# Reshaping a nanobody against a Fusarium EthD domain-containing protein

A glutamate, set in a loop just ahead of a strand, marked the site on the target, an EthD domain-containing protein from Fusarium. Its carboxylate offered a partner for hydrogen bond donors and positive charges, while nearby helices presented a phenylalanine and small nonpolar side chains.

Target sequence: MAQVLVVYPSGPSFDMDYYLKTHMPLVASKWGPLGLKNYKILNFQEGAPYQVQATLEWESVEVFDKAAANEVAKEIFGDIKNFYNGEPMLLKGPVVAHESVSSS

Starting nanobody: EVQLVESGGGLVQPGGSLRLSCAASRFYFEFANMYWVRQAPGKGLEWVSEIKAFSGTTKYPDSVKGRFTISRDNAKNTLYLQMNSLRPEDTAVYYCAATPVSHLGYVDPLNPPYRGQGTLVTVSS

The two are predicted to dock like this:
């Protein structure tokens, strides 16, 4: 299991409505068949150096790398200009621990 | 396998101009951040220029600002560096460098994931 974090630095405009209603459904439709398992969108608190993060769950980093090299990825990356006018960052790695913590 | 091939280097007199080209292949060039770095004789690598994939933002150090212009042609998978008002201290091997979309979080222009073999620029009378 791996995570891919797409992080959007603060400052440039970000259209969250387009991101949630158009871009992320596009990502799911194109990358779902290629191994994307789920995603979470984080809206950072004001003042952070980043404003938005997508956490994408993948079977492995290798599966993501193949999906990102696939022709369908051109449409995904080419859509970024429609919601964000800055430069995104992308971080990836295997999940080395995933534990539930119970409280009582 | 990612390839970056620089060309256009040569001997030029001070005050002259050169245009460097970098042919890129085997990755989606239009979604990669692209850079020029150089290594002068007896010095380490120096960042020279940057152009971002998505914003198109360009950056230059003070040493070349106003004289050098980075540009890209995504249809031709080619990066350019227009160098004007060349000085003897611009003498160096110039390298094309890339951070493809899969590596966008790894922003170090002096240690990029991919770098070409370089083209020599000599500025001398």
């Amino acid at each position: 299991m791996a995570q891919v974090l797409v992080v959007y630095p603060s400052g440039p405009s970000f259209d969250m409505d387009y991101y949630l209603k158009t871009h992320m459904p596009l990502v799911a439709s194109k990358w779902g068949p290629l191994g994307l398992k789920n995603y979470k969108i984080l809206n950072f608190q004001e003042g952070a150096p980043y404003q938005v993060q997508a956490t994408l769950e993948w079977e492995s980093v290798e599966v993501f790398d193949k999906a990102a090299a696939n022709e369908v990825a051109k449409e995904i990356f080419g859509d970024i200009k429609n919601f964000y006018n800055g430069e995104p960052m992308l971080l990836k790695g295997p999940v080395v621990a995933h534990e539930s913590v119970s409280s009582s | 396998e990612v390839q970056l091939v620089e060309s256009g280097g040569g001997l030029v007199q001070p005050g002259g101009s050169l245009r460097l080209s970098c042919a890129a292949s085997r990755f989606y060039f239009e979604f990669a951040n692209m850079y020029w770095v150089r290594q002068a004789p007896g010095k380490g690598l120096e960042w020279v220029s940057e152009i971002k994939a998505f914003s198109g933002t360009t950056k230059y150090p003070d040493s070349v600002k106003g004289r050098f212009t980075i540009s890209r042609d995504n249809a031709k998978n080619t990066l350019y560096l227009q160098m004007n008002s060349l000085r003897p201290e611009d003498t160096a091997v110039y390298y094309c460098a890339a951070t493809p979309v899969s590596h966008l979080g790894y922003v170090d222009p002096l240690n990029p994931p991919y770098r070409g073999q370089g083209t020599l620029v000599t500025v001398s009378s």

Residues are numbered sequentially along each chain, not by an antibody scheme. All structures and changes in binding were computed, not measured.

At the start, the nanobody's CDR1 residues Y28 and F31 lay against the target's helical patch around K74 and F77, and V101 of CDR3 also touched F77. In CDR2, K52, F54 and S55 gathered around the target's glutamate, E87. From CDR3, S102 and G105 made backbone hydrogen bonds to target strand residues K92 and L90. Each mutant of the nanobody was compared with its parent, the best design up to that point.

## 1. Y28F/K52R/H103F

Computed binding went up with Y28F/K52R/H103F, which became the parent. Lacking the hydroxyl, F28 gave up a hydrogen bond to the target's A69 backbone but extended its packing to N70, E71 and F77. F103 settled against target K92, which histidine had only grazed, and R52 touched E87 as lysine had. Broader aromatic packing probably helped, although no mutation was tested alone.

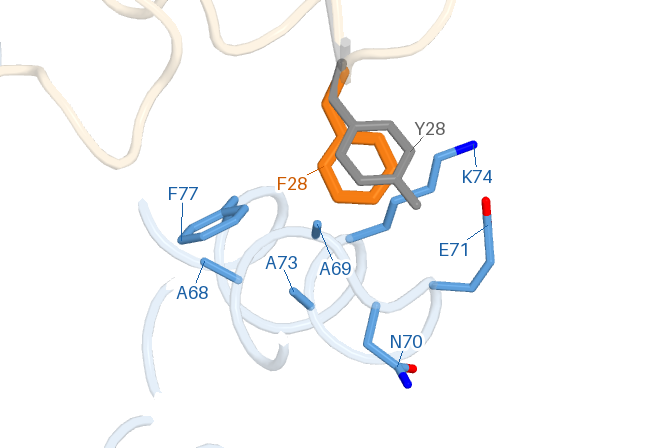
Y28F near target A69, K74 and F77, with the old side chain gray, the new one orange and the target blue. Each close-up shows one of several predicted models, with close polar atoms joined by dashes; the text goes by what most predictions agree on, which may be fewer bonds.

## 2. L104M/G105W

L104M/G105W left predicted affinity about the same, and the parent was kept. L104's packing on target M89 and G105's backbone hydrogen bond with L90 gave way to glancing contacts, while the binder's F54 regained contact with E87. The lost strand contacts were apparently either dispensable or compensated.

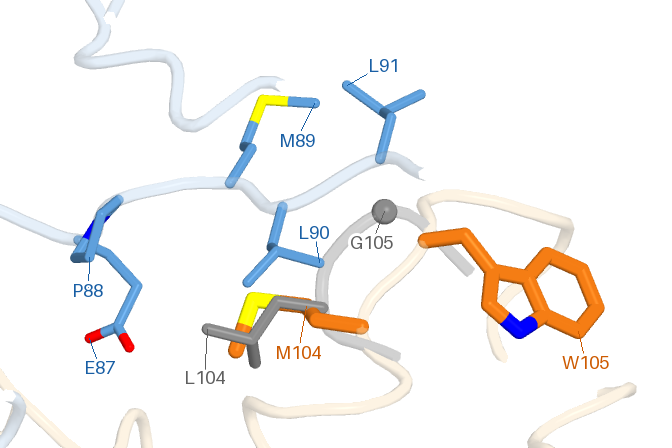
L104M/G105W beside target residues E87 to L91.

## 3. F54N/S55Y

The F54N/S55Y mutant was predicted to bind more weakly. F54's packing on target I80 and P88 disappeared, along with S55's hydrogen bonds to E87. The new residues bonded to the target backbone at G86 and N85, and binder R52 formed a salt bridge with E87. These polar gains seemingly could not repay the losses.

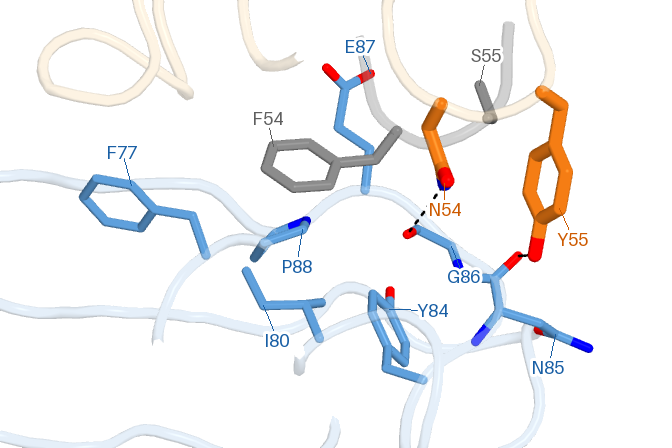
F54N/S55Y with target I80, N85, G86, E87 and P88.

## 4. F28N/S55T

Predicted affinity was far lower for F28N/S55T. The model could not place this mutant reliably, so its contacts were unknown. In the parent, F28 had spread across the target's helical patch and S55 had bonded to E87. Trading a broad ring for a small amide was the more drastic change and the likelier cause.

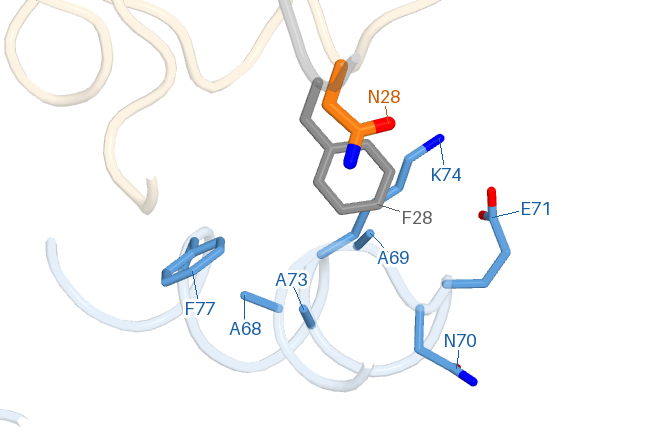
F28N with target A69, E71, K74 and F77.

## 5. S55T/L104F/V107R

S55T/L104F/V107R was predicted to bind more tightly and became the parent. T55 rested on target G86, giving up serine's hydrogen bonds to E87, and position 104 shifted its packing from M89 to E87. The glutamate gained a hydrogen bond from binder N33, a salt bridge from R52 and contact with F54, while R107 found no steady partner. This rearrangement plausibly explained the gain. Threonine's acceptance here also pointed to F28N as the previous mutant's problem.

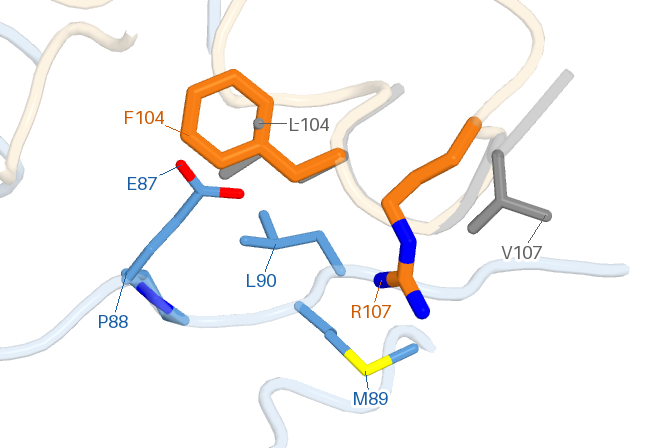
L104F/V107R with target E87, P88, M89 and L90.

## 6. R52H/V101E/G105F

With R52H/V101E/G105F, computed binding went down sharply. H52 touched target E87 without a salt bridge, E101 lost valine's packing on F77, and F105 traded the L90 backbone bond for contact with M89. Binder N33 and F104 also left E87, although F54 and T55 gained hydrogen bonds to it. Since tryptophan had been tolerated at 105, the lost salt bridge and the acid near a nonpolar patch were the stronger suspects.

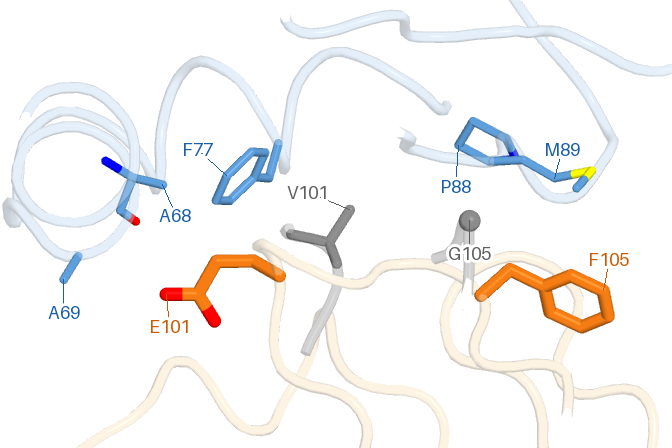
V101E/G105F near target A68, F77 and M89, with the old binder laid onto the new pose.

## 7. F54S/S102Q

F54S/S102Q lowered predicted affinity. Serine barely reached target E87, whereas F54 had covered I80, E87 and P88. Q102 reached target F64 and A68 but lost the backbone hydrogen bond to K92. As in mutant 3, the result suggested that a small polar residue could not replace the ring at 54.

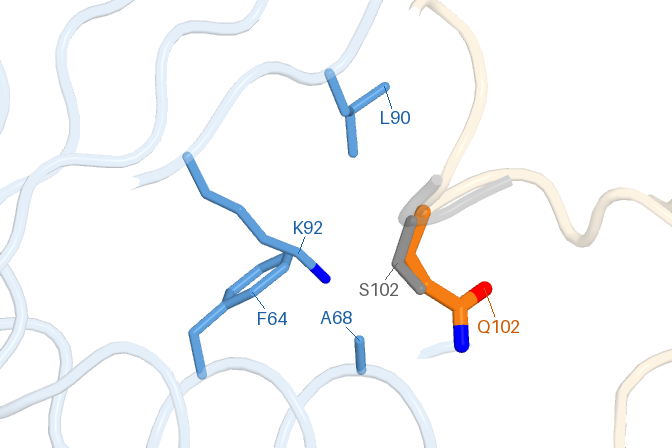
S102Q among target F64, A68, L90 and K92.

## 8. F31I/F104N/G105F

The F31I/F104N/G105F mutant was predicted to bind far more weakly, and its position on the target was uncertain. It removed the rings that had rested on target K74, F77 and G78 and on E87, and replaced the glycine bonded to L90. Losing aromatic packing in separate places may have been too much.

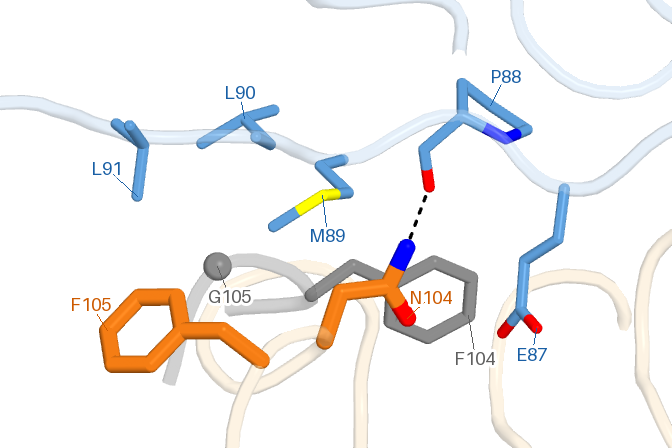
F104N/G105F with target E87, M89 and L90.

## 9. R52G/T55I

Computed binding went down for R52G/T55I. Glycine could not keep the salt bridge to target E87, and binder N33 and F104 lost their contacts there too. I55 packed along target N85 to E87, and the CDR2 backbone gained hydrogen bonds to the glutamate, but these appeared to be an incomplete substitute.

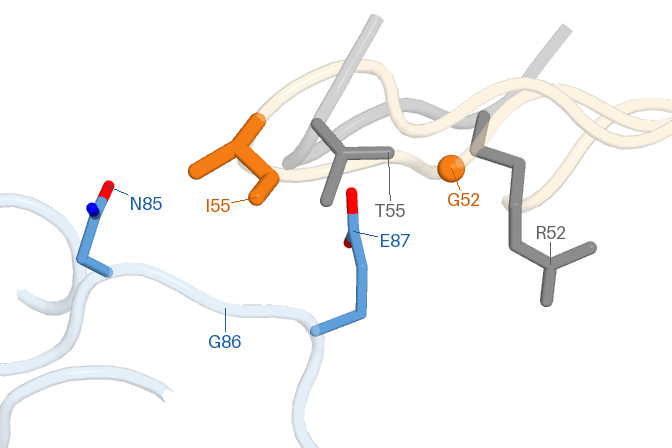
R52G/T55I beside target N85, G86 and E87.

## 10. F28T/F31L/Y106R

F28T/F31L/Y106R gave much lower predicted affinity, with no dependable model of the complex. The parent's F28 and F31 had covered target K74 and F77, while Y106 had packed against K92 and bonded to its backbone. All three rings went together, so their contributions could not be separated.

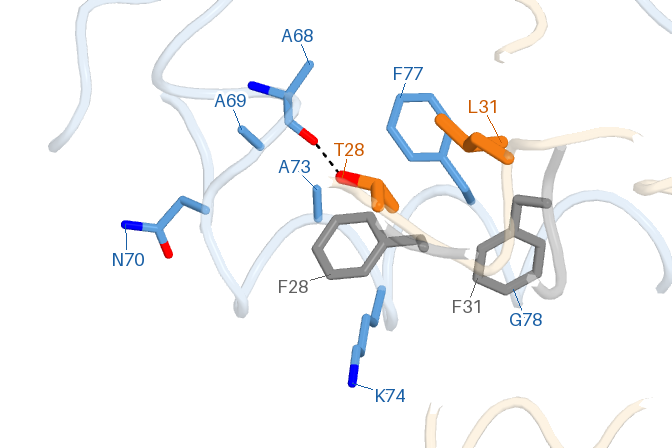
F28T/F31L with target A69, K74, F77 and G78.

## 11. F28L/F31M/S102F

Computed binding fell steeply with F28L/F31M/S102F, and no trustworthy pose emerged. Leucine and methionine kept CDR1 nonpolar, so hydrophobicity alone may not have satisfied the surface around target K74 and F77. Alternatively, a bulky F102 may have disturbed CDR3 where serine had bonded to target K92.

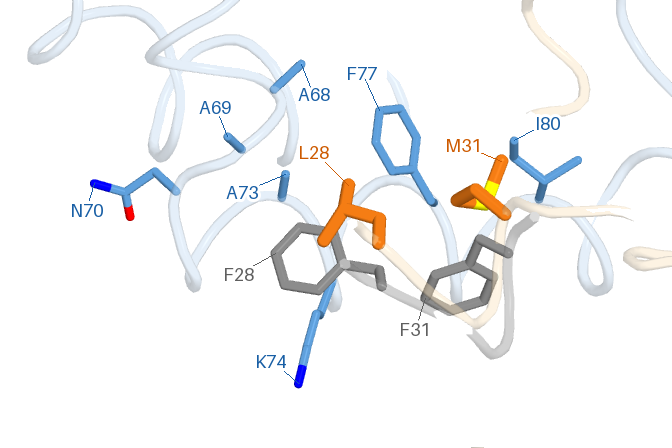
F28L/F31M with target A69, K74, F77 and I80.

## 12. F28D/S102D/F104M

F28D/S102D/F104M was predicted to bind much more weakly. Its contacts could not be assigned with confidence. An aspartate in F28's place against the target helices would be costly to strip of water, though the other mutations also altered residues that had held target K92 and E87.

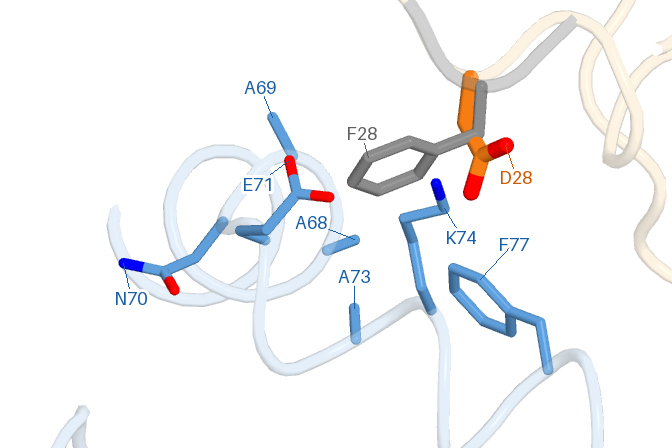
F28D near target A69, E71, K74 and F77, with the mutant laid onto the parent's pose.

## 13. F28I/F31D/V101L

For F28I/F31D/V101L, predicted affinity was far lower. The model found no convincing placement. All three original residues had touched target F77, so the mutant probably dismantled the nonpolar cluster around that ring while adding a charge.

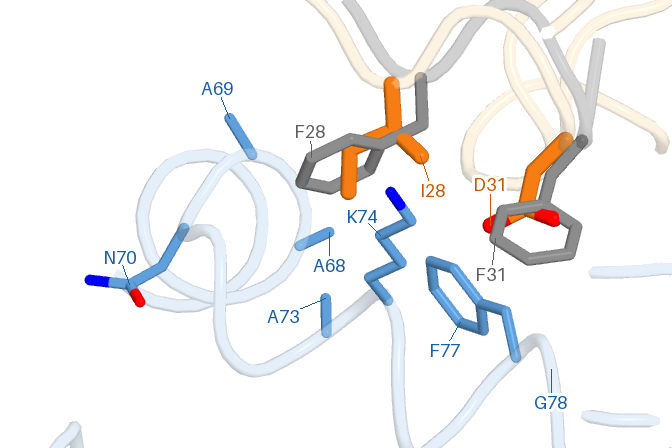
F28I/F31D with target A69, K74, F77 and G78.

## 14. R52N/S102Y/F103E

R52N/S102Y/F103E brought computed binding down. N52 replaced the salt bridge to target E87 with a hydrogen bond, although binder R107 now paired with that charge. Y102 kept the backbone bond to target K92 and added packing on A68, but E103 made no lasting contact and binder Y106 let go of K92. Losses at either target residue could have been responsible.

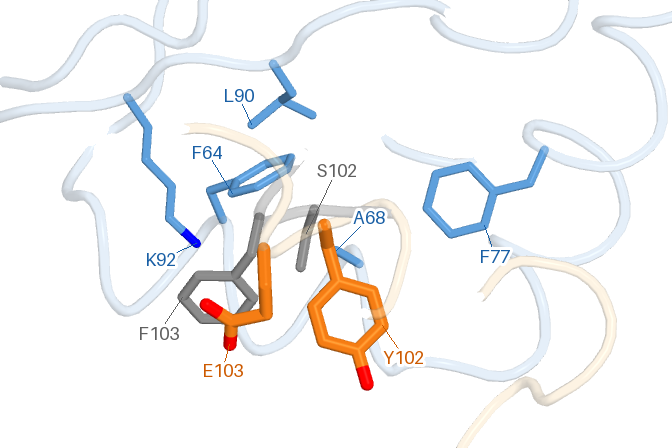
S102Y/F103E near target F64, A68 and K92.

## 15. F28H/F31Y/N33Y

Predicted affinity dropped greatly with F28H/F31Y/N33Y. H28 hydrogen bonded to the target backbone from A68 to N70 but lost E71, and Y31 lost K74. Y33 pressed on target E87 in place of asparagine's hydrogen bond, while R52's salt bridge and F104's packing vanished. Keeping rings in CDR1 was not enough, perhaps because they were more polar or because Y33 crowded the glutamate.

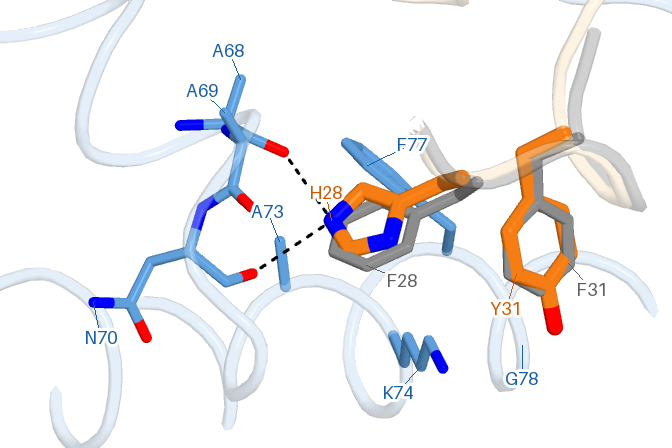
F28H/F31Y with target A68, A69, N70, K74 and F77.

## 16. T58I/P112A

T58I/P112A raised predicted affinity and became the parent. Neither position touched the target steadily, before or after, but binder R107 gained a salt bridge to target E87 while R52 kept its own. Removing a proline may have let CDR3 adjust, though the contacts did not reveal how either mutation acted.

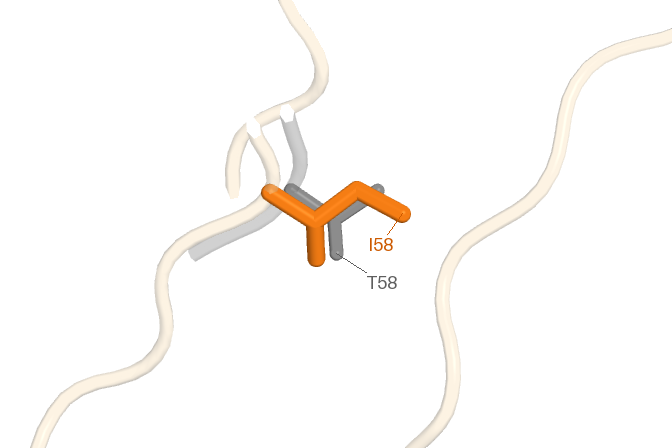
T58I, with no target residue close enough to be drawn.

## 17. N33H/R52K/T55K

The N33H/R52K/T55K mutant was predicted to bind far more weakly. H33 lost the hydrogen bond to target E87, and K52 touched it without a salt bridge. K55 lay against target N85 and E87 instead of G86, and binder F104 and R107 lost their hold on the glutamate. The geometry around E87 seemed to matter more than added positive charge.

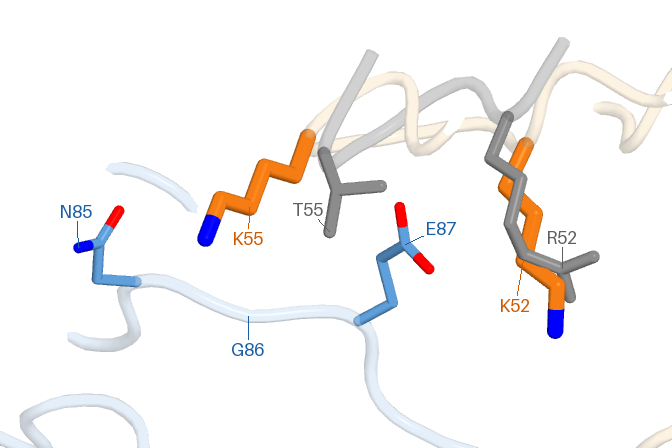
R52K/T55K beside target N85, G86 and E87.

## 18. F28T/F104Y/G105L

Computed binding went down greatly with F28T/F104Y/G105L, leaving no reliable pose. The replaced residues had contacted the target's helical patch, E87 and L90, respectively. The result fitted earlier losses of F28, although the other mutations may have contributed.

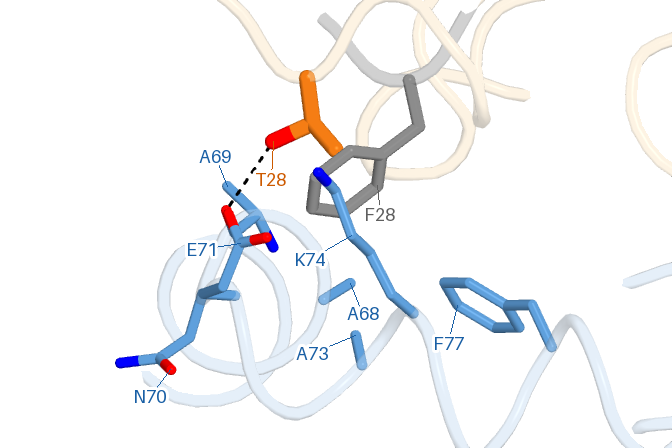
F28T with target A69, E71, K74 and F77.

## The final design and what the target wants

Mutant 16 was the best overall, carrying Y28F/K52R/S55T/T58I/H103F/L104F/V107R/P112A. It was predicted to bind far more tightly than the starting nanobody, with a confidently modelled interface.

Final sequence: EVQLVESGGGLVQPGGSLRLSCAASRFFFEFANMYWVRQAPGKGLEWVSEIRAFTGTIKYPDSVKGRFTISRDNAKNTLYLQMNSLRPEDTAVYYCAATPVSFFGYRDPLNAPYRGQGTLVTVSS

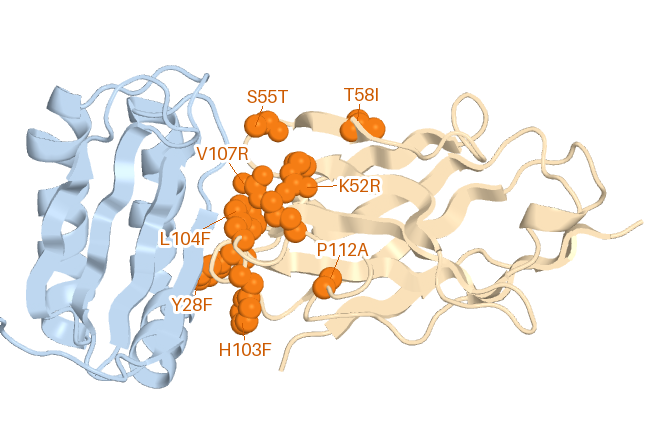
The final complex, with the target pale blue, the binder pale orange and side chains that differ from the start as orange spheres.

On the target's helical patch, the predictions favored phenylalanines at binder positions 28 and 31, joined by a nonpolar V101 against F77. Every mutant that replaced either phenylalanine fared far worse, although each carried other mutations too. A ring at binder position 54, reaching target I80, was preferred to small polar residues.

Around target E87, they favored a hydrogen bond from N33, salt bridges from R52 and R107, and packing from F54 and F104, with T55 resting on neighboring G86. Binder S102 and G105 held the target strand through backbone hydrogen bonds, though the glycine was once replaced without net cost.

The changes to avoid, by these predictions, were smaller or more polar residues in place of the interface rings, acids facing the helical patch, and replacements of R52, even in a mutant that kept its charge.